User: The target is bacterial elongation factor G, with this sequence: MIVLKQRWPINANPLLLEPIYNIEVTVPEHNLGDVMGDISGRRGQIMGMESDGNFQIIKAQVPQMDIYRYSTVVPSLTGGCGIHSEEFSHYEEM

The starting nanobody is: QVQLQESGGGLVQAGGSLRLSCAASGSSIEGLVAGWYRQAPGKQREFVAISYFEINVVAGSVKGRFTISRDNAKNTVYLQMNSLEPEDTAVYYCNVYKDGDKYWGQGTQVTVSA

Folding the sequences together gives this model.
């Protein structure tokens, strides 16, 4: 049954969920701190890192609302040398 | 506001070791991206190391020689530098990122003589 019962009295706040995306950002190592700092500032959680030559691959989870314009931010922070991908992961309570 | 103070720099002969400390005040560094950078005269500031929770990454040029660590109880980030080379000579800066802002220390000089 899909009836979302409020966990509290009838006038309590309902459970709010937001979509979380997996992102992978590939950047030159010298841009790593700025990109990680930006992800963290977007309520992102950095899950791991991989090396690929002089590049680092940052694996993170970021709320959908906070990945707005990431296709613009990554090139700006990396001088055009960074790339990224995004994939839906799950919902999380706000 | 986060304030950062580096220490532990100095003059050392090639092959030696130094441990840099970056003491933070004004905010806990727990859960923050913290890192080390360096700038030699006439060169751009370059990445040395970054730390975030259990994730610790060093630049390829110092891999195997430098280690970043942190002590959240002392609100301090460390850079252990082993097998130092004259090319490691630079002013070393720490930074943290908090709430979308980047904070820097004033730097500590490391000089490696041949």

How does it sit?

Reply: The structures and every effect on binding here come from computational prediction, not measurement. Numbering runs sequentially along each chain, with no antibody scheme.

The binder's Val33 in CDR1 and Ile50, Tyr52, Ile55 and Val57 in CDR2 cover a hydrophobic patch around target Leu32, Met36, Ile46 and Met49. Framework Phe47 and Gly60 meet target Glu29, while Tyr97 and Lys102 in CDR3 engage target Asp34.

User: What do Y52L, V57M and A59R do? Tyr52 touches target Met36 and Ile46, Val57 touches target Leu32 and Met49, and Ala59 grazes target Glu29.

Reply: The prediction is essentially unchanged. Leu52 and Met57 preserve the hydrophobic contacts, and Met57 adds target Gln56, but Arg59 only grazes Glu29 and binder Ile50 loses target Leu32. The start remains the incumbent, our best design so far.

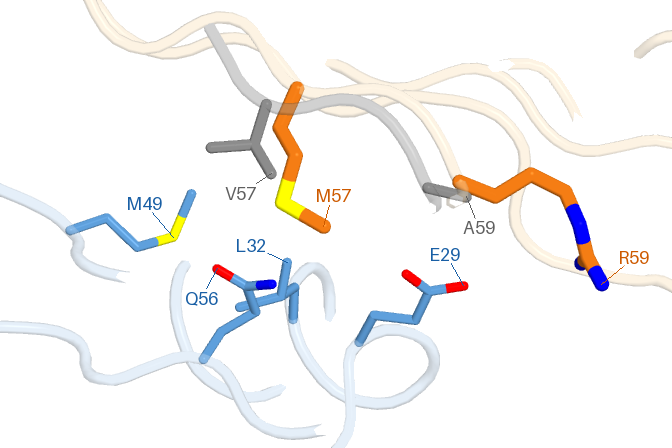
V57M and A59R near target Glu29, Leu32, Met49 and Gln56, with old side chains gray, new ones orange and target residues blue. The close-ups each come from a single predicted structure, whose polar contacts are dashed; only those that persist from model to model count as bonds in the text.

User: And I55L with Y97S? Ile55 rests against target Gly48 and Met49; Tyr97 covers target Gly33, Asp34 and Gly37, hydrogen bonding to the first two.

Reply: A large predicted loss, with no reliable pose. Serine probably cannot replace the ring over those glycines, though Leu55 may contribute.

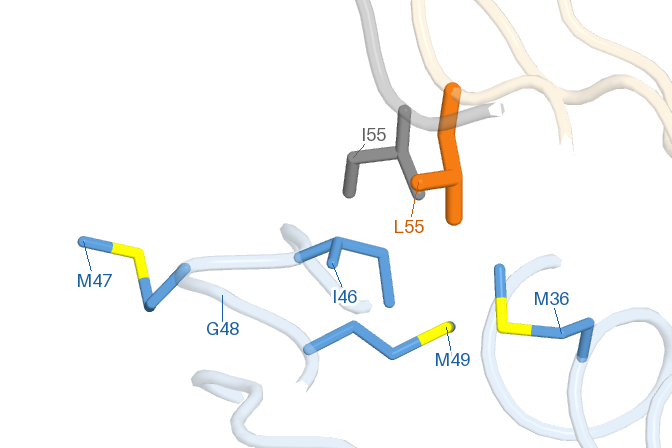
I55L near target Gly48 and Met49.

User: What about Y52D, V57L and K102R? Tyr52 and Val57 lie on the hydrophobic patch, and Lys102 forms a salt bridge with target Asp34.

Reply: This design also suffers a large predicted loss. Its placement is too uncertain to show which substitution matters.

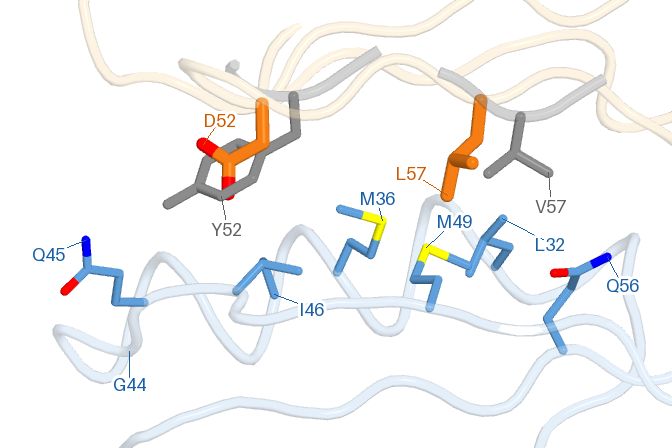
Y52D and V57L near target Leu32, Met36, Ile46 and Met49.

User: I50T with Y97T? Ile50 contacts target Leu32 and Met36, and Tyr97 lies along the target's helix.

Reply: That gives a predicted loss. Thr50 keeps only Leu32, and Thr97 touches only target Gly37, without the hydrogen bonds. Both seem too short to fill their sites.

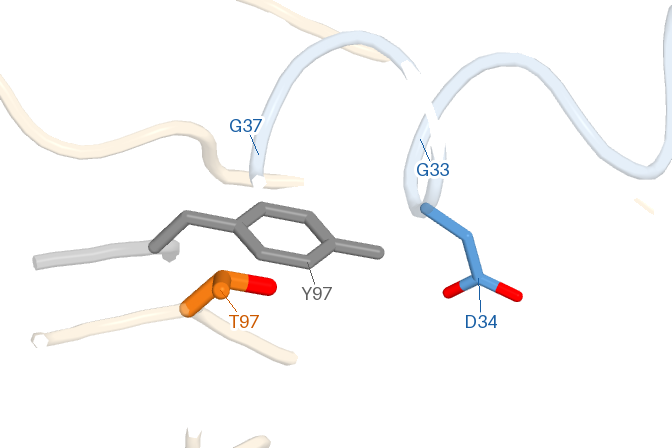
Y97T near target Gly33, Asp34 and Gly37.

User: K102S alone, at the lysine paired with target Asp34?

Reply: The result is a predicted loss. Ser102 makes no lasting contact, which suggests the salt bridge is useful.

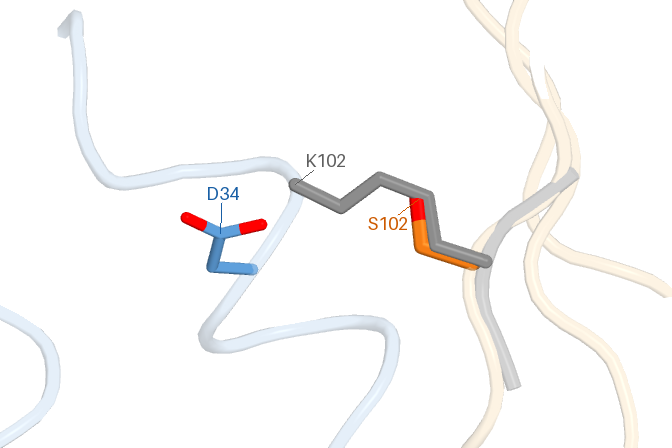
K102S near target Asp34.

User: Y97K, replacing the ring beside target Asp34?

Reply: The predicted loss is large, and no dependable pose emerges. Lysine could complement the acid, but presumably lacks the flat surface that suits the neighboring glycines.

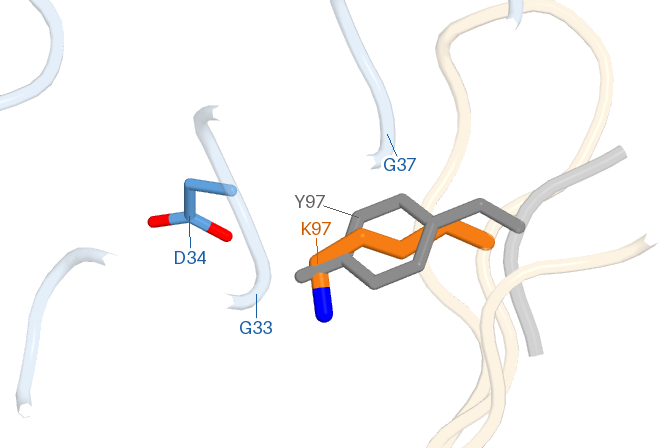
Y97K near target Gly33, Asp34 and Gly37.

User: Y52F and V57P, where the old residues touch target Met36 and Ile46, and Leu32 and Met49, respectively?

Reply: Predicted binding holds level. Both keep those contacts and Phe52 adds target Ser40, while binder Phe47 loses target His30. Tyr52's hydroxyl appears dispensable.

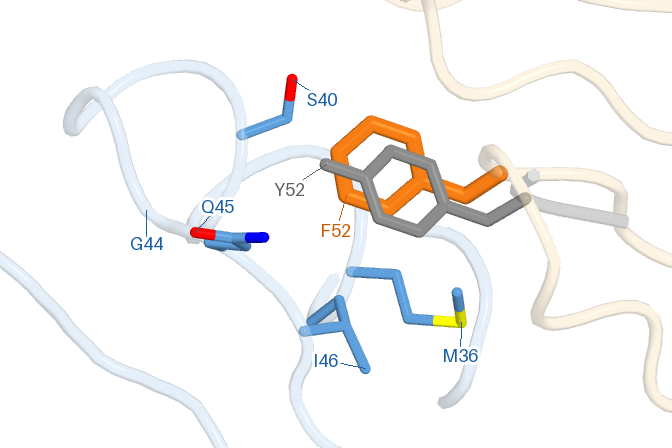
Y52F near target Met36, Ser40 and Ile46.

User: Y97W, at the tyrosine covering target Gly33, Asp34 and Gly37?

Reply: No real change is predicted. Trp97 covers the same residues and hydrogen bonds to the Asp34 side chain, though the backbone bonds go. Glycines leave the helix exposed, which likely suits either ring. The start stays the incumbent.

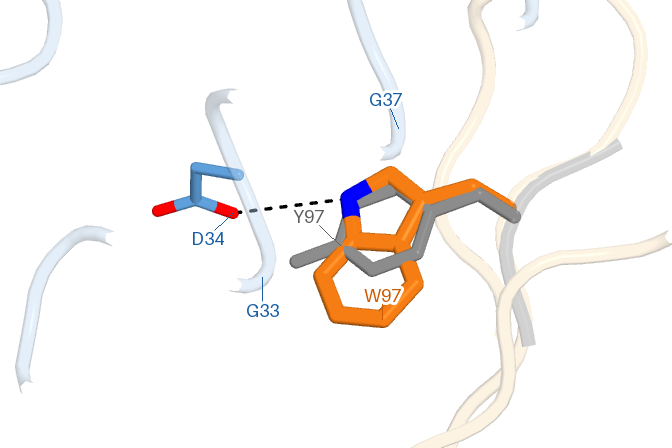
Y97W near target Gly33, Asp34 and Gly37.

User: V33L and I50Q? Both old residues touch target Met36, and Ile50 also meets target Leu32.

Reply: They bring a large predicted loss and an unresolved pose. Crowding by leucine or burial of glutamine's polar amide could be responsible.

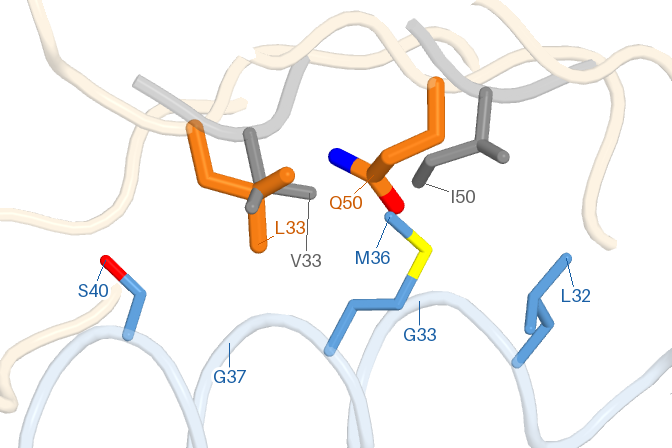
V33L and I50Q near target Leu32 and Met36.

User: V33M with K102H, changing the partners of target Met36 and Asp34?

Reply: Again the predicted loss is large, without a trustworthy pose. Methionine may be too long here, and mostly neutral histidine is a poor substitute in a salt bridge.

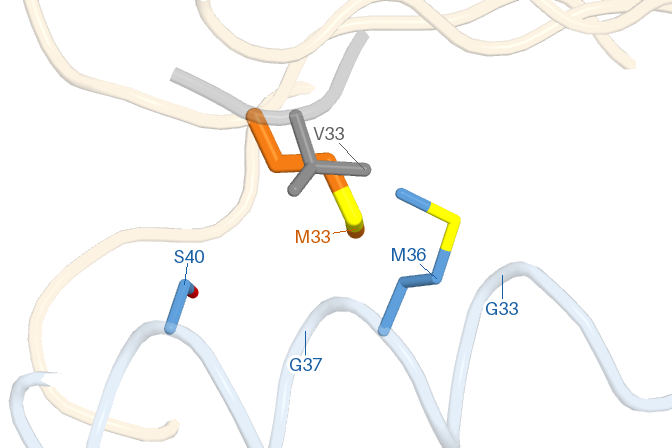
V33M near target Met36 and Gly37.

User: V57H, at the valine against target Leu32 and Met49?

Reply: This is a predicted gain and becomes the incumbent. His57 keeps both contacts, reaches target Gln56 and hydrogen bonds to target Glu29. Met57 also reached Gln56, in a design that did not improve, so the hydrogen bond is the likelier explanation.

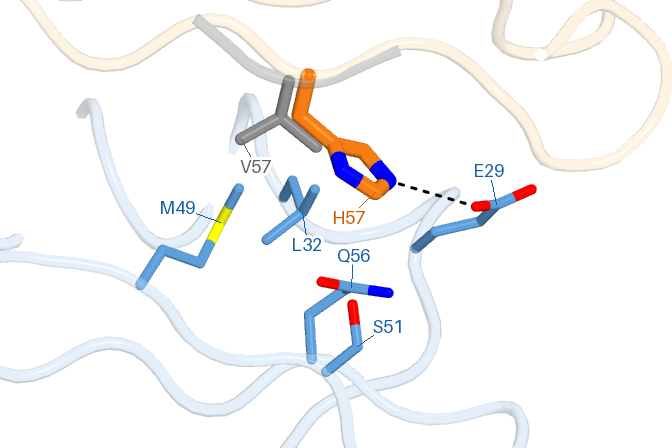
V57H near target Glu29, Leu32, Met49 and Gln56.

User: Y52D with F53R? Tyr52 touches target Met36 and Ile46, while Phe53 has no stable partner.

Reply: Another predicted gain, and both carry forward. Asp52 retains Ile46 and Arg53 meets target Gln45. Binder Val33 and Phe47 add target Gly37 and Leu32, respectively, and Tyr97 bonds to target Gly33's backbone. The binder may settle more closely, but neither substitution can be credited alone.

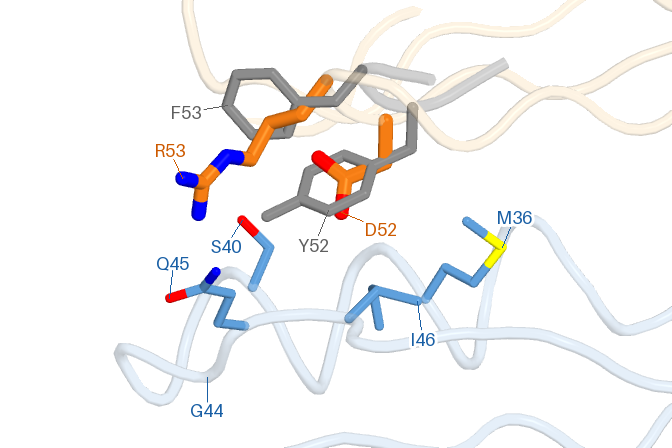
Y52D and F53R near target Met36, Gln45 and Ile46.

User: N56D and H57V? Asn56 makes no steady contact, and His57 bonds to target Glu29.

Reply: Together they produce a predicted loss. Asp56 finds no partner, and Val57 gives up target Glu29 and Gln56, probably undoing histidine's benefit.

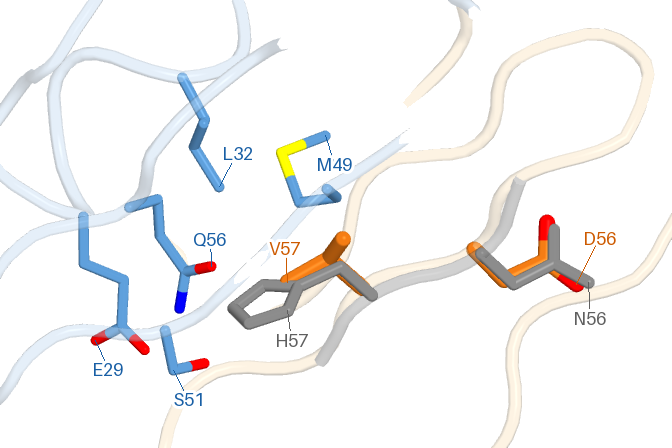
N56D and H57V near target Glu29, Leu32, Met49 and Gln56.

User: R53S and I55M, whose old side chains touch target Gln45 and Met49, respectively?

Reply: The design shows a predicted loss. Ser53 drops Gln45, although Met55 adds target Ile46 and Gly48, and binder Asp52 reaches target Met36. Losing arginine may matter, but the contacts leave the cause unclear.

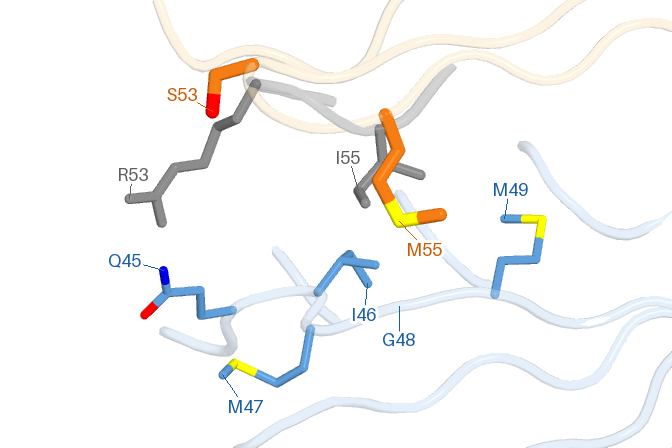
R53S and I55M near target Gln45, Ile46, Gly48 and Met49.

User: I50P and D52Y? Ile50 touches target Leu32, Gly33 and Met36; Asp52 touches target Ile46.

Reply: The prediction is about even, so the incumbent stays. Pro50 keeps Leu32 and Met36, while Tyr52 keeps Ile46 and hydrogen bonds to target Gln45. A compact nonpolar residue seems sufficient at 50, and aspartate looks optional at 52.

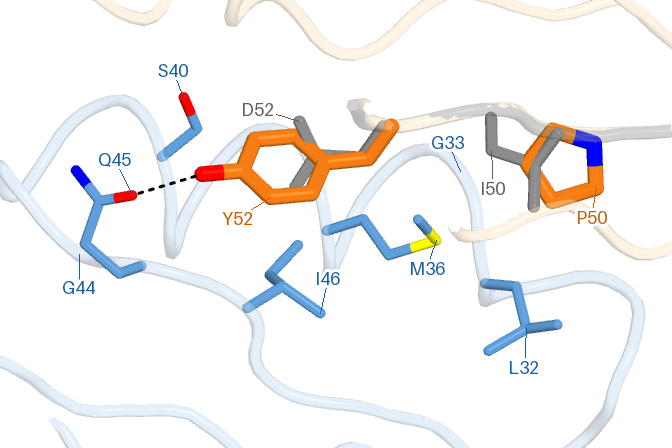
I50P and D52Y near target Leu32, Met36, Gln45 and Ile46.

User: D52Y with H57V, changing the partners of target Ile46 and Glu29?

Reply: Here there is a predicted loss. Tyr52 regains target Met36, but Val57 loses target Glu29 and Gln56, and binder Val33 loses target Gly37. Both reversions to Val57 fare worse, supporting a role for histidine.

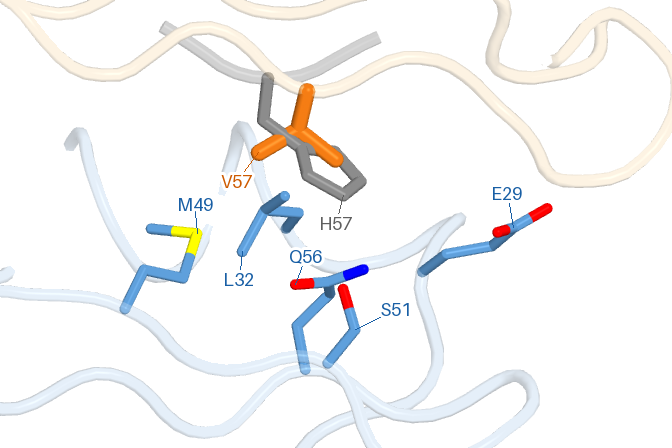
H57V near target Glu29, Leu32, Met49 and Gln56.

User: E54I, N56L and G100Y? Glu54 and Asn56 lack steady contacts, and Gly100 just brushes target Gly41.

Reply: A predicted gain makes this the incumbent. Tyr100 lies against target Asp38, Gly41 and Arg42, hydrogen bonding to the backbone of the last two. Ile54 meets target Met47, while Leu56 stays free. Binder Asp52 and Ile55 gain target Met36, though Phe47 loses target Leu32 and Tyr97 its bond to target Gly33. The wider footprint plausibly helps, but no substitution is isolated.

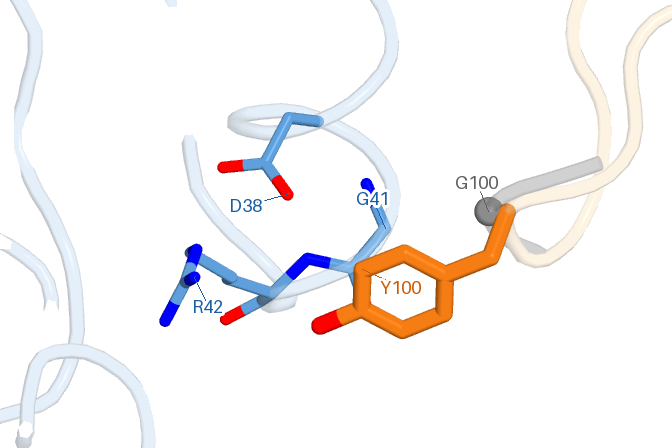
G100Y near target Asp38, Gly41 and Arg42.

User: R53K, I55G and Y97W? Arg53 skims target Gln45 and Ile46, Ile55 spans target Met36, Ile46, Gly48 and Met49, and Tyr97 bonds to target Asp34.

Reply: The outcome is a large predicted loss. Lys53 only brushes Gln45, Gly55 hardly reaches Met49, and Trp97 covers the helix without hydrogen bonds. Since Y97W alone was tolerated earlier, removing Ile55's side chain is the leading suspect.

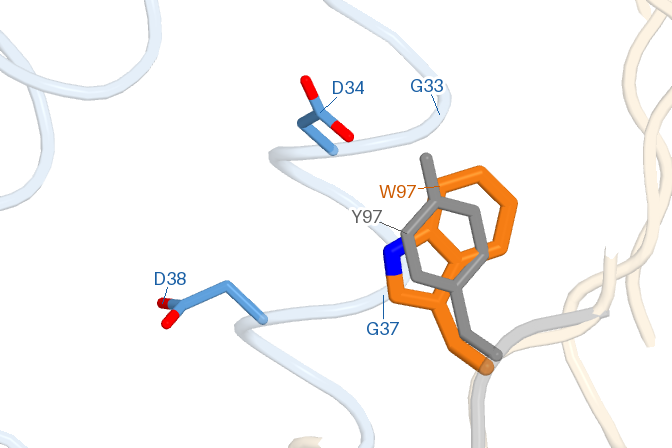
Y97W near target Gly33, Asp34, Gly37 and Asp38.

User: V33S, R53L and Y97S? Val33 touches target Met36 and Gly37, Arg53 skims target Gln45 and Ile46, and Tyr97 covers target Gly33, Asp34 and Gly37.

Reply: These give a large predicted loss. Ser33 hydrogen bonds to target Met36 and Ser40, Leu53 has no stable contact, and Ser97 retains only Gly37. Binder Tyr37 now contacts Gly33 and bonds to Asp34, while Tyr100 loses its bond to target Gly41. The new polar contacts apparently cannot replace the lost packing.

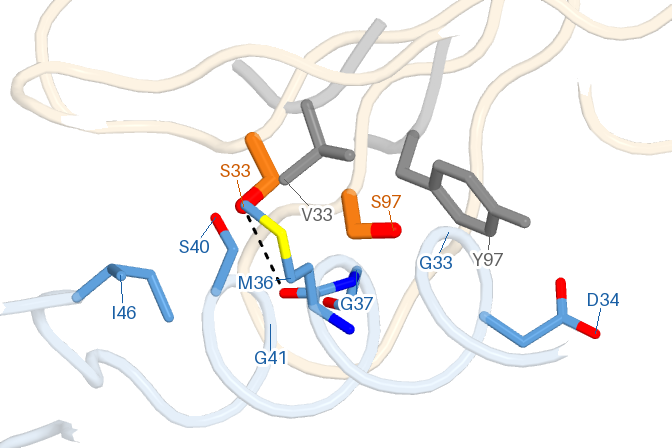
V33S and Y97S near target Gly33, Asp34, Met36, Gly37 and Ser40.

User: Which design is best overall?

Reply: The one carrying Y52D, F53R, E54I, N56L, V57H and G100Y: QVQLQESGGGLVQAGGSLRLSCAASGSSIEGLVAGWYRQAPGKQREFVAISDRIILHVAGSVKGRFTISRDNAKNTVYLQMNSLEPEDTAVYYCNVYKDYDKYWGQGTQVTVSA

It shows a large predicted gain over the start, with a confidently modelled interface.

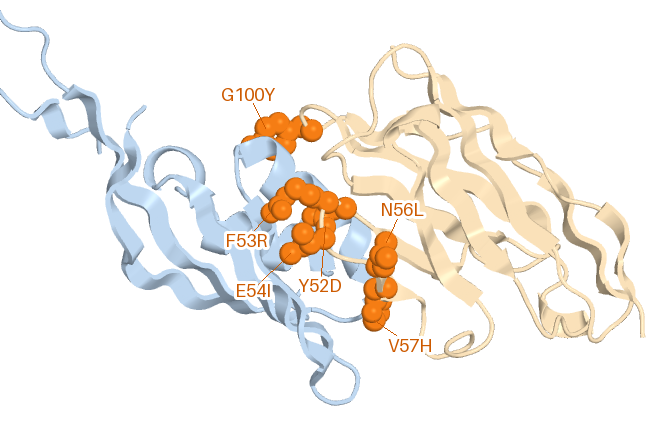
The final complex, with the target pale blue, the binder pale orange and side chains that differ from the start as orange spheres.

User: What does this target want from a binder?

Reply: The predictions favor an aromatic residue at binder position 97 over target Gly33 and Gly37, with Lys102 pairing with target Asp34. They favor compact hydrophobic residues at 33 and 50 against target Met36, isoleucine at 55 against the target's strand, and His57 linking the hydrophobic patch to target Glu29. Tyr100, Ile54 and Arg53 accompany gains, though their individual contributions are uncertain. Position 52 accepts varied side chains.

They argue against small or nonaromatic residues at 97 and against removing the charge at 102. Replacing Val33, putting polar residues at 50 and stripping position 55 also look risky, although those changes appear only in combinations.